Scientist: The target is a bacterial DUF3368 domain-containing protein: MTSIWDAPPLITCARFRVDGQLVLDLVLGAGTIVIPEEVRQETVDAGLAGGYPDAVAIRERVAAGGVVVRRTSRLAEPLEQVLDAYRLHEGDKAVVRLSLQAPDADAVVTDDRLLFAVLHRCGCRALFLPDLVEAVVAQGAFGAGTGGRILRAIRPRLPAGFVEHSLRRLEGVI

The starting minibinder is: DFKKFIKNLQKNPESMKKSEDFELIRRLLLLMLEDFLEEFGEEGFDEEEYEQFKFLKEFVRKRR

Colleague: All structures and outcomes here are computed predictions, untested by experiment.

Scientist: Would you expect the binder changes D21L, R27W and L30R to destabilise the complex?

Colleague: Yes, it is likely much less stable, with no reliable placement. In the starting binder, loop residue D21 rests against target L79, while on helix 3, R27 hydrogen-bonds to the backbone of target R121 and L30 grazes that residue. Tryptophan may not preserve the bond, and R30 could repel the target's arginine.

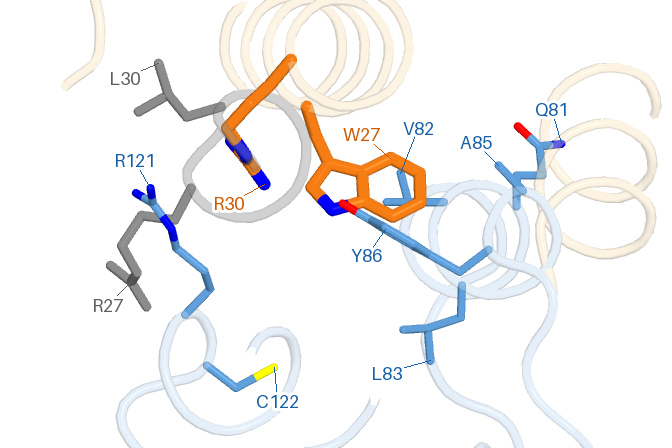
R27W and L30R overlaid on the earlier pose near target R121 and C122, with old side chains gray, new ones orange and target residues blue. The close-ups each come from a single predicted structure, whose polar contacts are dashed; only those that persist from model to model count as bonds in the text.

Scientist: Is the effect of L24M, I25T and L31M on affinity positive, negative or null?

Colleague: Strongly negative, as predicted, and the binding mode becomes uncertain. These helix 3 residues cover a largely hydrophobic target surface: L24 meets L79, L100 and C122; I25 meets P78, L79 and V82; L31 meets Y86, A117, V118 and R121. Flexible methionines and a polar threonine may fit it less snugly.

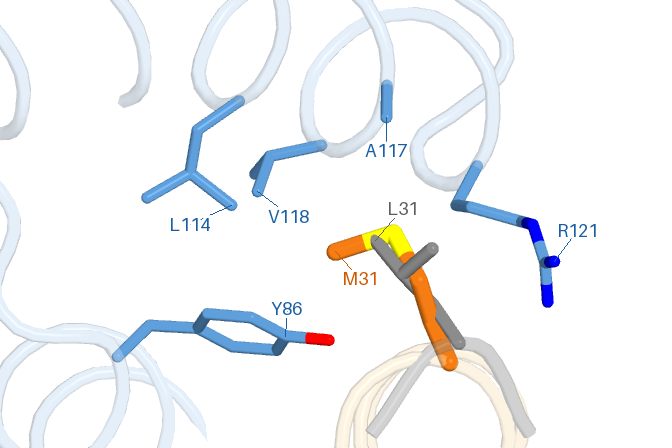
L31M beside target Y86, A117, V118 and R121.

Scientist: Would S15Y, L24I and R27N make the binder better?

Colleague: Probably, yes, by a wide margin, so this becomes the baseline. On helix 2, Y15 packs against target P78, which serine only brushed, and aromatic rings often suit proline. I24 keeps target L79 and C122 but loses L100. N27 trades the hydrogen bond for packing against target R121, perhaps easing charge repulsion. Binder L28 also reaches R121, while L29 leaves target V82. No single change can take the credit.

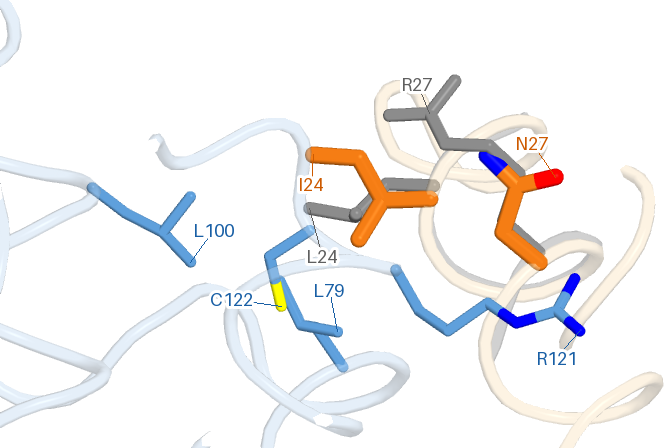
L24I and R27N with target L79, L100, R121 and C122.

Scientist: I only have budget for improved binding. Does a candidate with I25E, E34Q and D35T qualify?

Colleague: It doesn't; predicted binding drops sharply and no dependable pose emerges. I25E puts a charge where isoleucine met hydrophobic target residues, which is probably costly. E34Q removes the charge behind a salt bridge to target R121. D35 only skims target Y86.

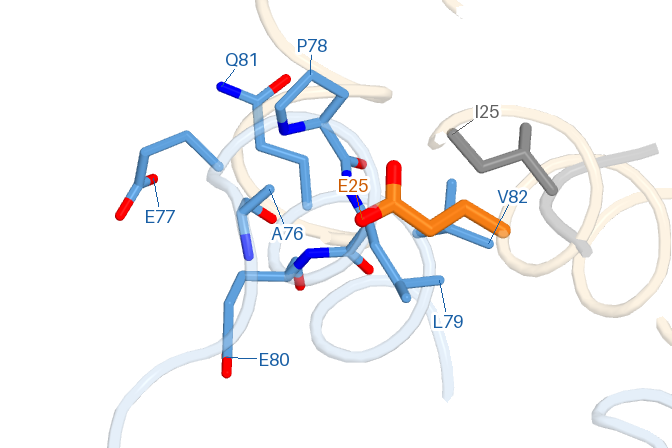
I25E overlaid on the earlier pose near target P78, L79 and V82.

Scientist: Would D1G, M16Y and K62E destabilise the complex?

Colleague: No, stability likely stays about the same, so the baseline stands. At the binder's N-terminus, G1 loses a backbone hydrogen bond to target A85. On helix 2, Y16 keeps methionine's contact with target P78 and gives up V82, but its side chain can hydrogen-bond, and it gains a bond to Q81. Gains and losses may cancel. Position 62 has no lasting target contact either way.

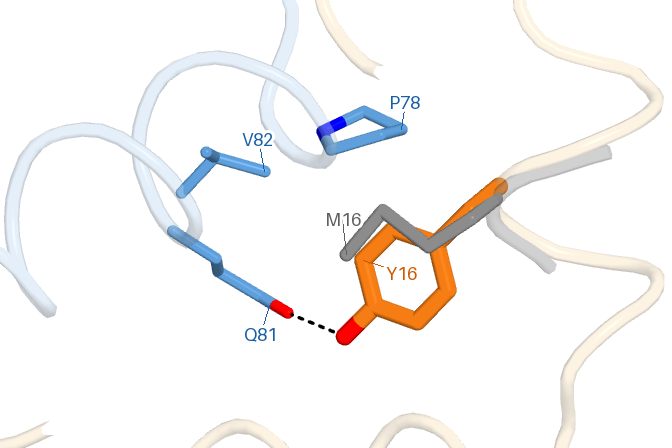
M16Y beside target P78, Q81 and V82.

Scientist: What is the effect on affinity of D1G and M16Y with M32I?

Colleague: The prediction is strongly negative. G1 and Y16 behave as before. On helix 3, I32 still touches target Y86 but loses the hydrogen bond that M32's backbone makes to it. Comparison with the previous candidate points to M32I, whose branching near the backbone may disturb that geometry.

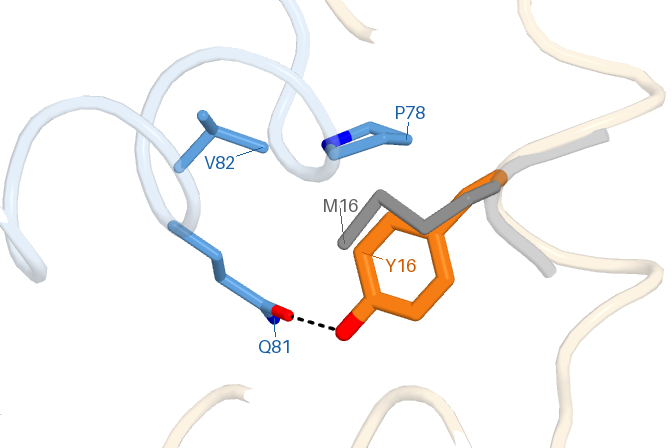
M16Y with target P78, Q81 and V82.

Scientist: Would D1G, F2L and M32I improve the binder?

Colleague: Probably not; it looks much worse. On helix 1, F2 lies against target A85 and Y86, whereas the smaller leucine holds neither. The backbone bonds from binder positions 1 and 32 also disappear, so this end of the interface seems to loosen.

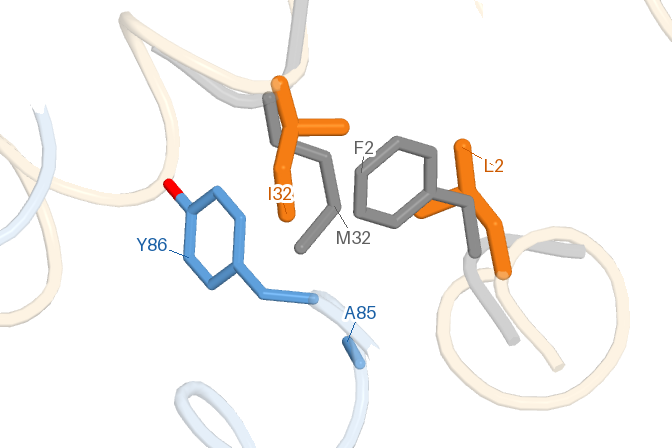
M32I and F2L near target A85 and Y86.

Scientist: Does a candidate with F5V, D21L and I24M earn a place in the budget?

Colleague: It doesn't; expected binding falls steeply, with no trustworthy pose. On helix 1, F5 spans target Q81, V82 and A85, and valine is probably too short for that. The other changes alter both D21 and I24 where they meet target L79, so the cause is unresolved.

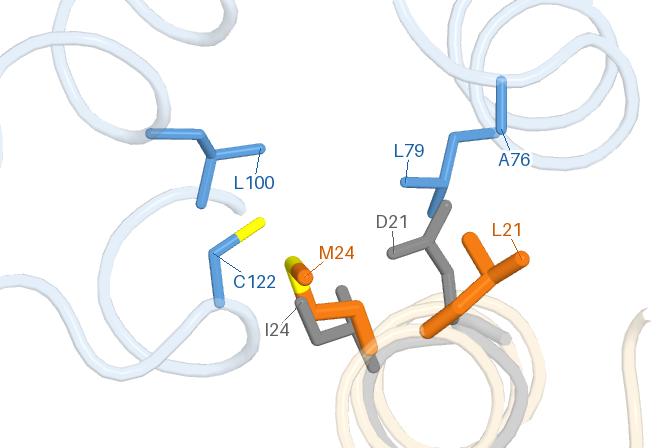
I24M and D21L near target L79, L100 and C122.

Scientist: Would you expect F5Y, Y15W and E34S to destabilise the complex?

Colleague: Yes, likely by a lot. Y5 keeps phenylalanine's contacts, and the larger W15 adds target E77 and Q81 to P78. However, S34 loses the salt bridge to target R121. That loss may outweigh the extra packing, though either new ring could also fit poorly.

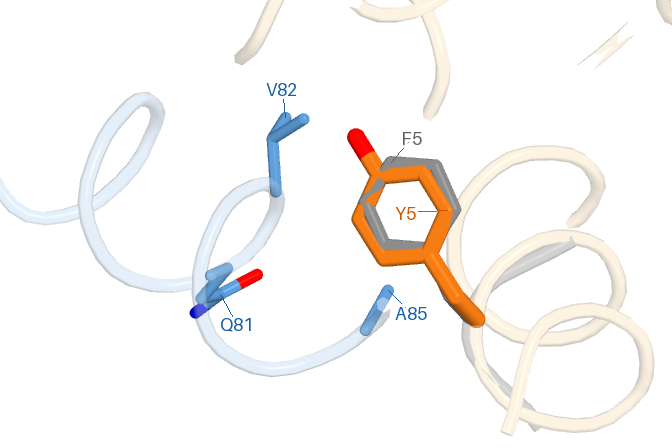
F5Y against target Q81, V82 and A85.

Scientist: Are F2L, Y15K and M32I positive, negative or null for affinity?

Colleague: Markedly negative in the prediction, which cannot place the binder with confidence. The changes remove the rings lying on target P78 and Y86, and alter M32, another partner of Y86. Both ends of that target helix plausibly lose support.

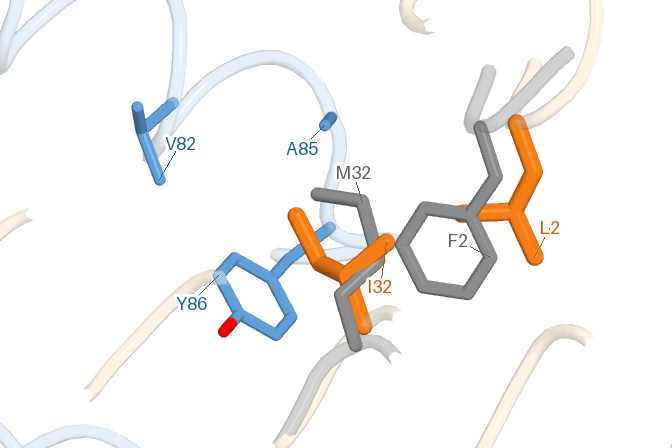
M32I and F2L near target V82, A85 and Y86.

Scientist: Would D1V, Y15Q and D35P make a better binder?

Colleague: Probably not; it looks far worse. V1 loses the backbone bond to target A85, and binder F2 comes off target A85 and Y86. Q15 still meets target P78, though without a ring. P35 loses aspartate's faint touch on target Y86 and may distort helix 3, since proline lacks a backbone hydrogen-bond donor.

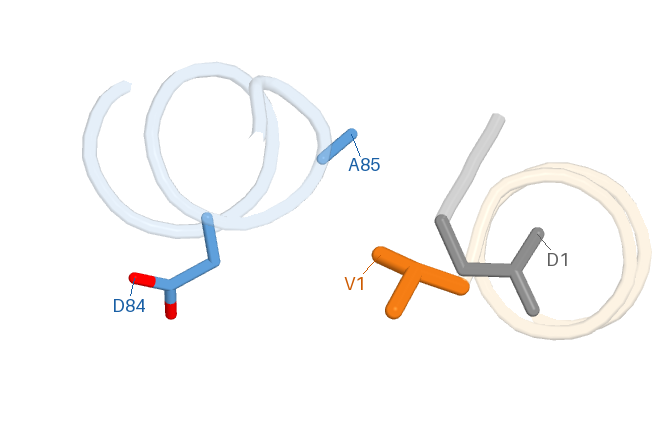
D1V beside target D84 and A85.

Scientist: Do Y15F, I25T and D35P qualify as improving binding?

Colleague: They don't; computed binding is much weaker and the pose is uncertain. F15 retains a ring where tyrosine met target P78. Likelier liabilities are threonine's hydroxyl beside target L79 and V82, where isoleucine packed, and proline in helix 3.

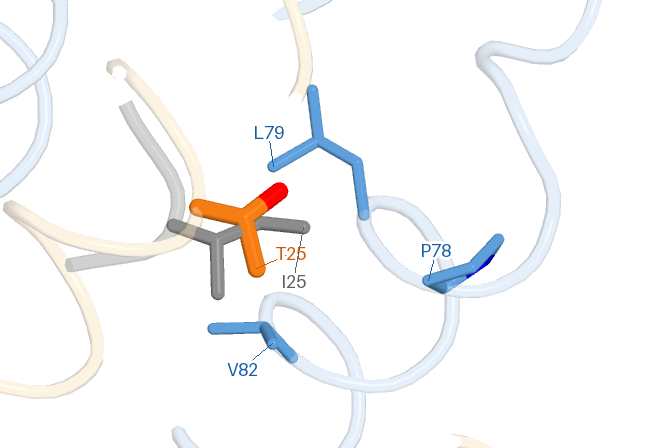
I25T near target P78, L79 and V82.

Scientist: Would D1G, Q10Y and Y15F destabilise the complex?

Colleague: Yes, it is likely destabilised considerably. F15 extends from target P78 to E77 and Q81, and position 10 stays off the interface. But G1 leaves the target, binder F2 loses target A85 and Y86, and binder L28 loses target R121. Broader contact at position 15 apparently fails to compensate.

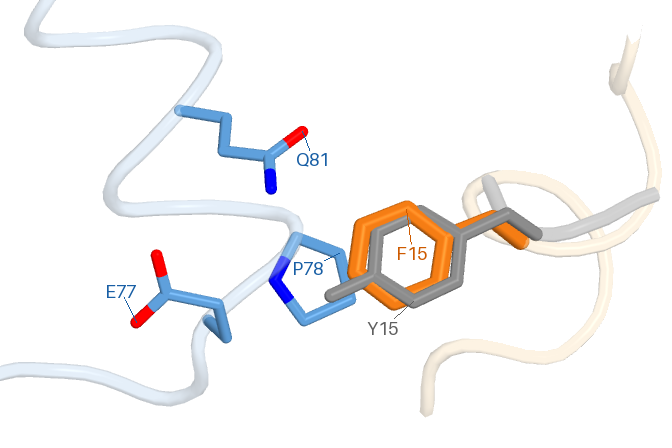
Y15F with target E77, P78 and Q81.

Scientist: How do F5E, S19E and L31F affect affinity?

Colleague: The predicted effect is very negative, with no convincing pose. Glutamates replace F5, over target V82, and loop residue S19, against target P78, bringing charge to nonpolar surfaces. Phenylalanine may also crowd the space L31 fills between target Y86 and V118.

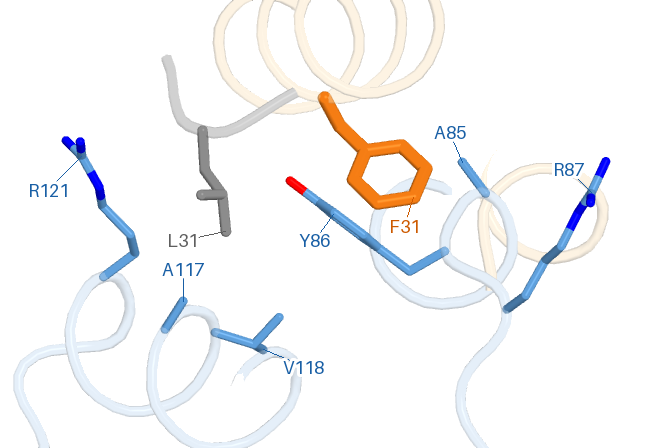
L31F overlaid on the earlier pose near target Y86, V118 and R121.

Scientist: Would F2L, Y15K and N27R make the binder better?

Colleague: Probably not; it looks substantially worse. R27 keeps asparagine's packing on target R121 and adds hydrogen bonds to the backbone of target H120 and R121. Yet L2 and K15 only graze target A85 and P78, respectively, and binder D1 loses its backbone bond. The new bonds seem a poor trade for aromatic packing.

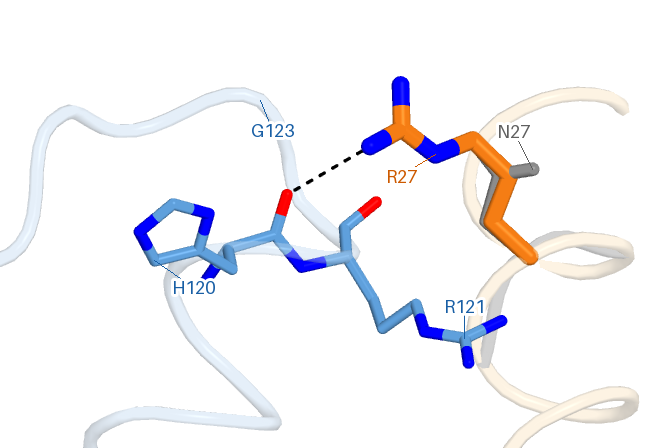
N27R beside target H120, R121 and G123.

Scientist: Is a candidate with Y15K, I25V and L28F worth the budget?

Colleague: No; modelled binding drops heavily, leaving the placement in doubt. L28 sits centrally on helix 3, against target V82, V118, R121 and C122, and its backbone hydrogen-bonds to target Y86. Phenylalanine may be too bulky there, while V25 and K15 probably cover target P78 less well.

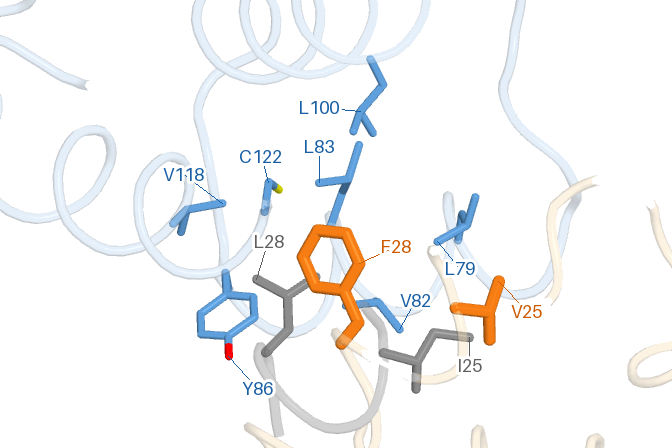
L28F and I25V near target L79, V82, Y86, V118 and C122.

Scientist: Would you expect D1G, M16Y and F53Y to destabilise the complex?

Colleague: No, it is likely stabilised, and this becomes the baseline. Again G1 gives up its bond to target A85, and Y16 exchanges packing on target V82 for a hydrogen bond to Q81. Binder L29 regains target V82. The same pair was neutral alongside K62E, so F53Y may help, but it sits on helix 4 without steady target contact, and the contacts don't explain the difference.

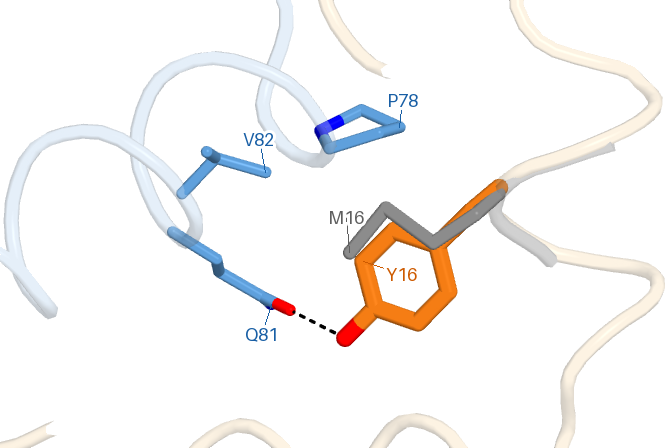
M16Y next to target P78, Q81 and V82.

Scientist: Is the effect of E20G, L30A and M32I positive, negative or null?

Colleague: Strongly negative, by prediction. Loop position 20 makes no stable target contact, and A30 skims target R121 as leucine did. I32 again loses the backbone bond to target Y86. Every candidate containing M32I fares much worse, although it never appears alone.

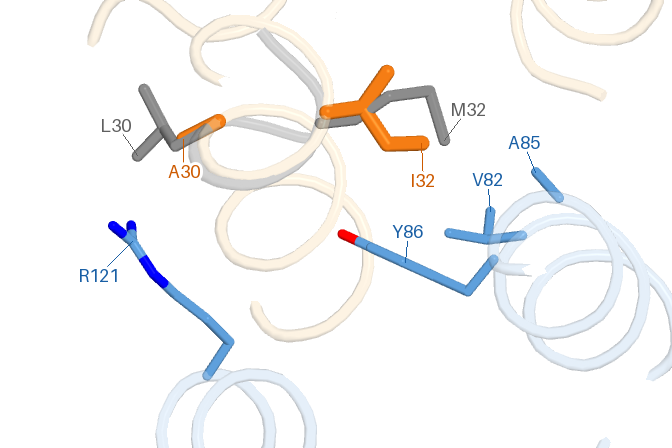
M32I and L30A near target Y86 and R121.

Scientist: Which design comes out best, and what does this target want?

Colleague: The best carries D1G, S15Y, M16Y, L24I, R27N and F53Y. It is predicted to bind far better than the start, with a confidently modelled interface: GFKKFIKNLQKNPEYYKKSEDFEIIRNLLLLMLEDFLEEFGEEGFDEEEYEQYKFLKEFVRKRR

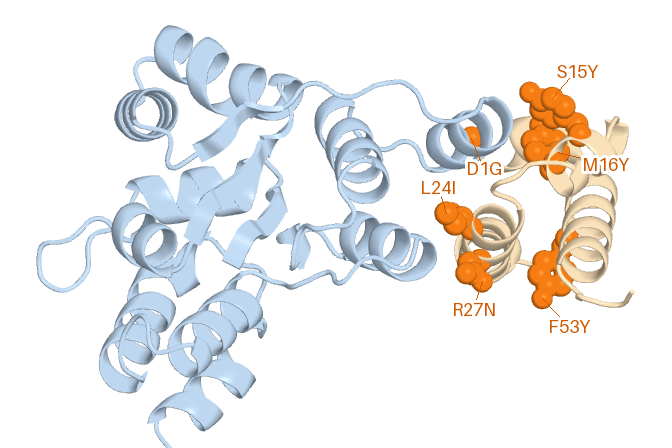
The final complex, with the target pale blue, the binder pale orange and side chains that differ from the start as orange spheres.

The predictions favor aliphatic side chains at binder I24, I25, L28 and L31, covering the target surface around L79, V82, V118 and C122. They favor binder F2 and F5 over target A85, and tyrosines at binder 15 and 16 against target P78, with Y16 bonding to Q81. Binder M32 supplies a backbone bond to target Y86, while neutral N27 and acidic E34 attend to target R121.

Since the changes come in groups, individual preferences remain inferences. The predictions argue against polar residues at binder 25, extra bulk at 28 or 31, smaller side chains at 2 or 5, isoleucine at 32, proline at 35, and losing the charge at 34.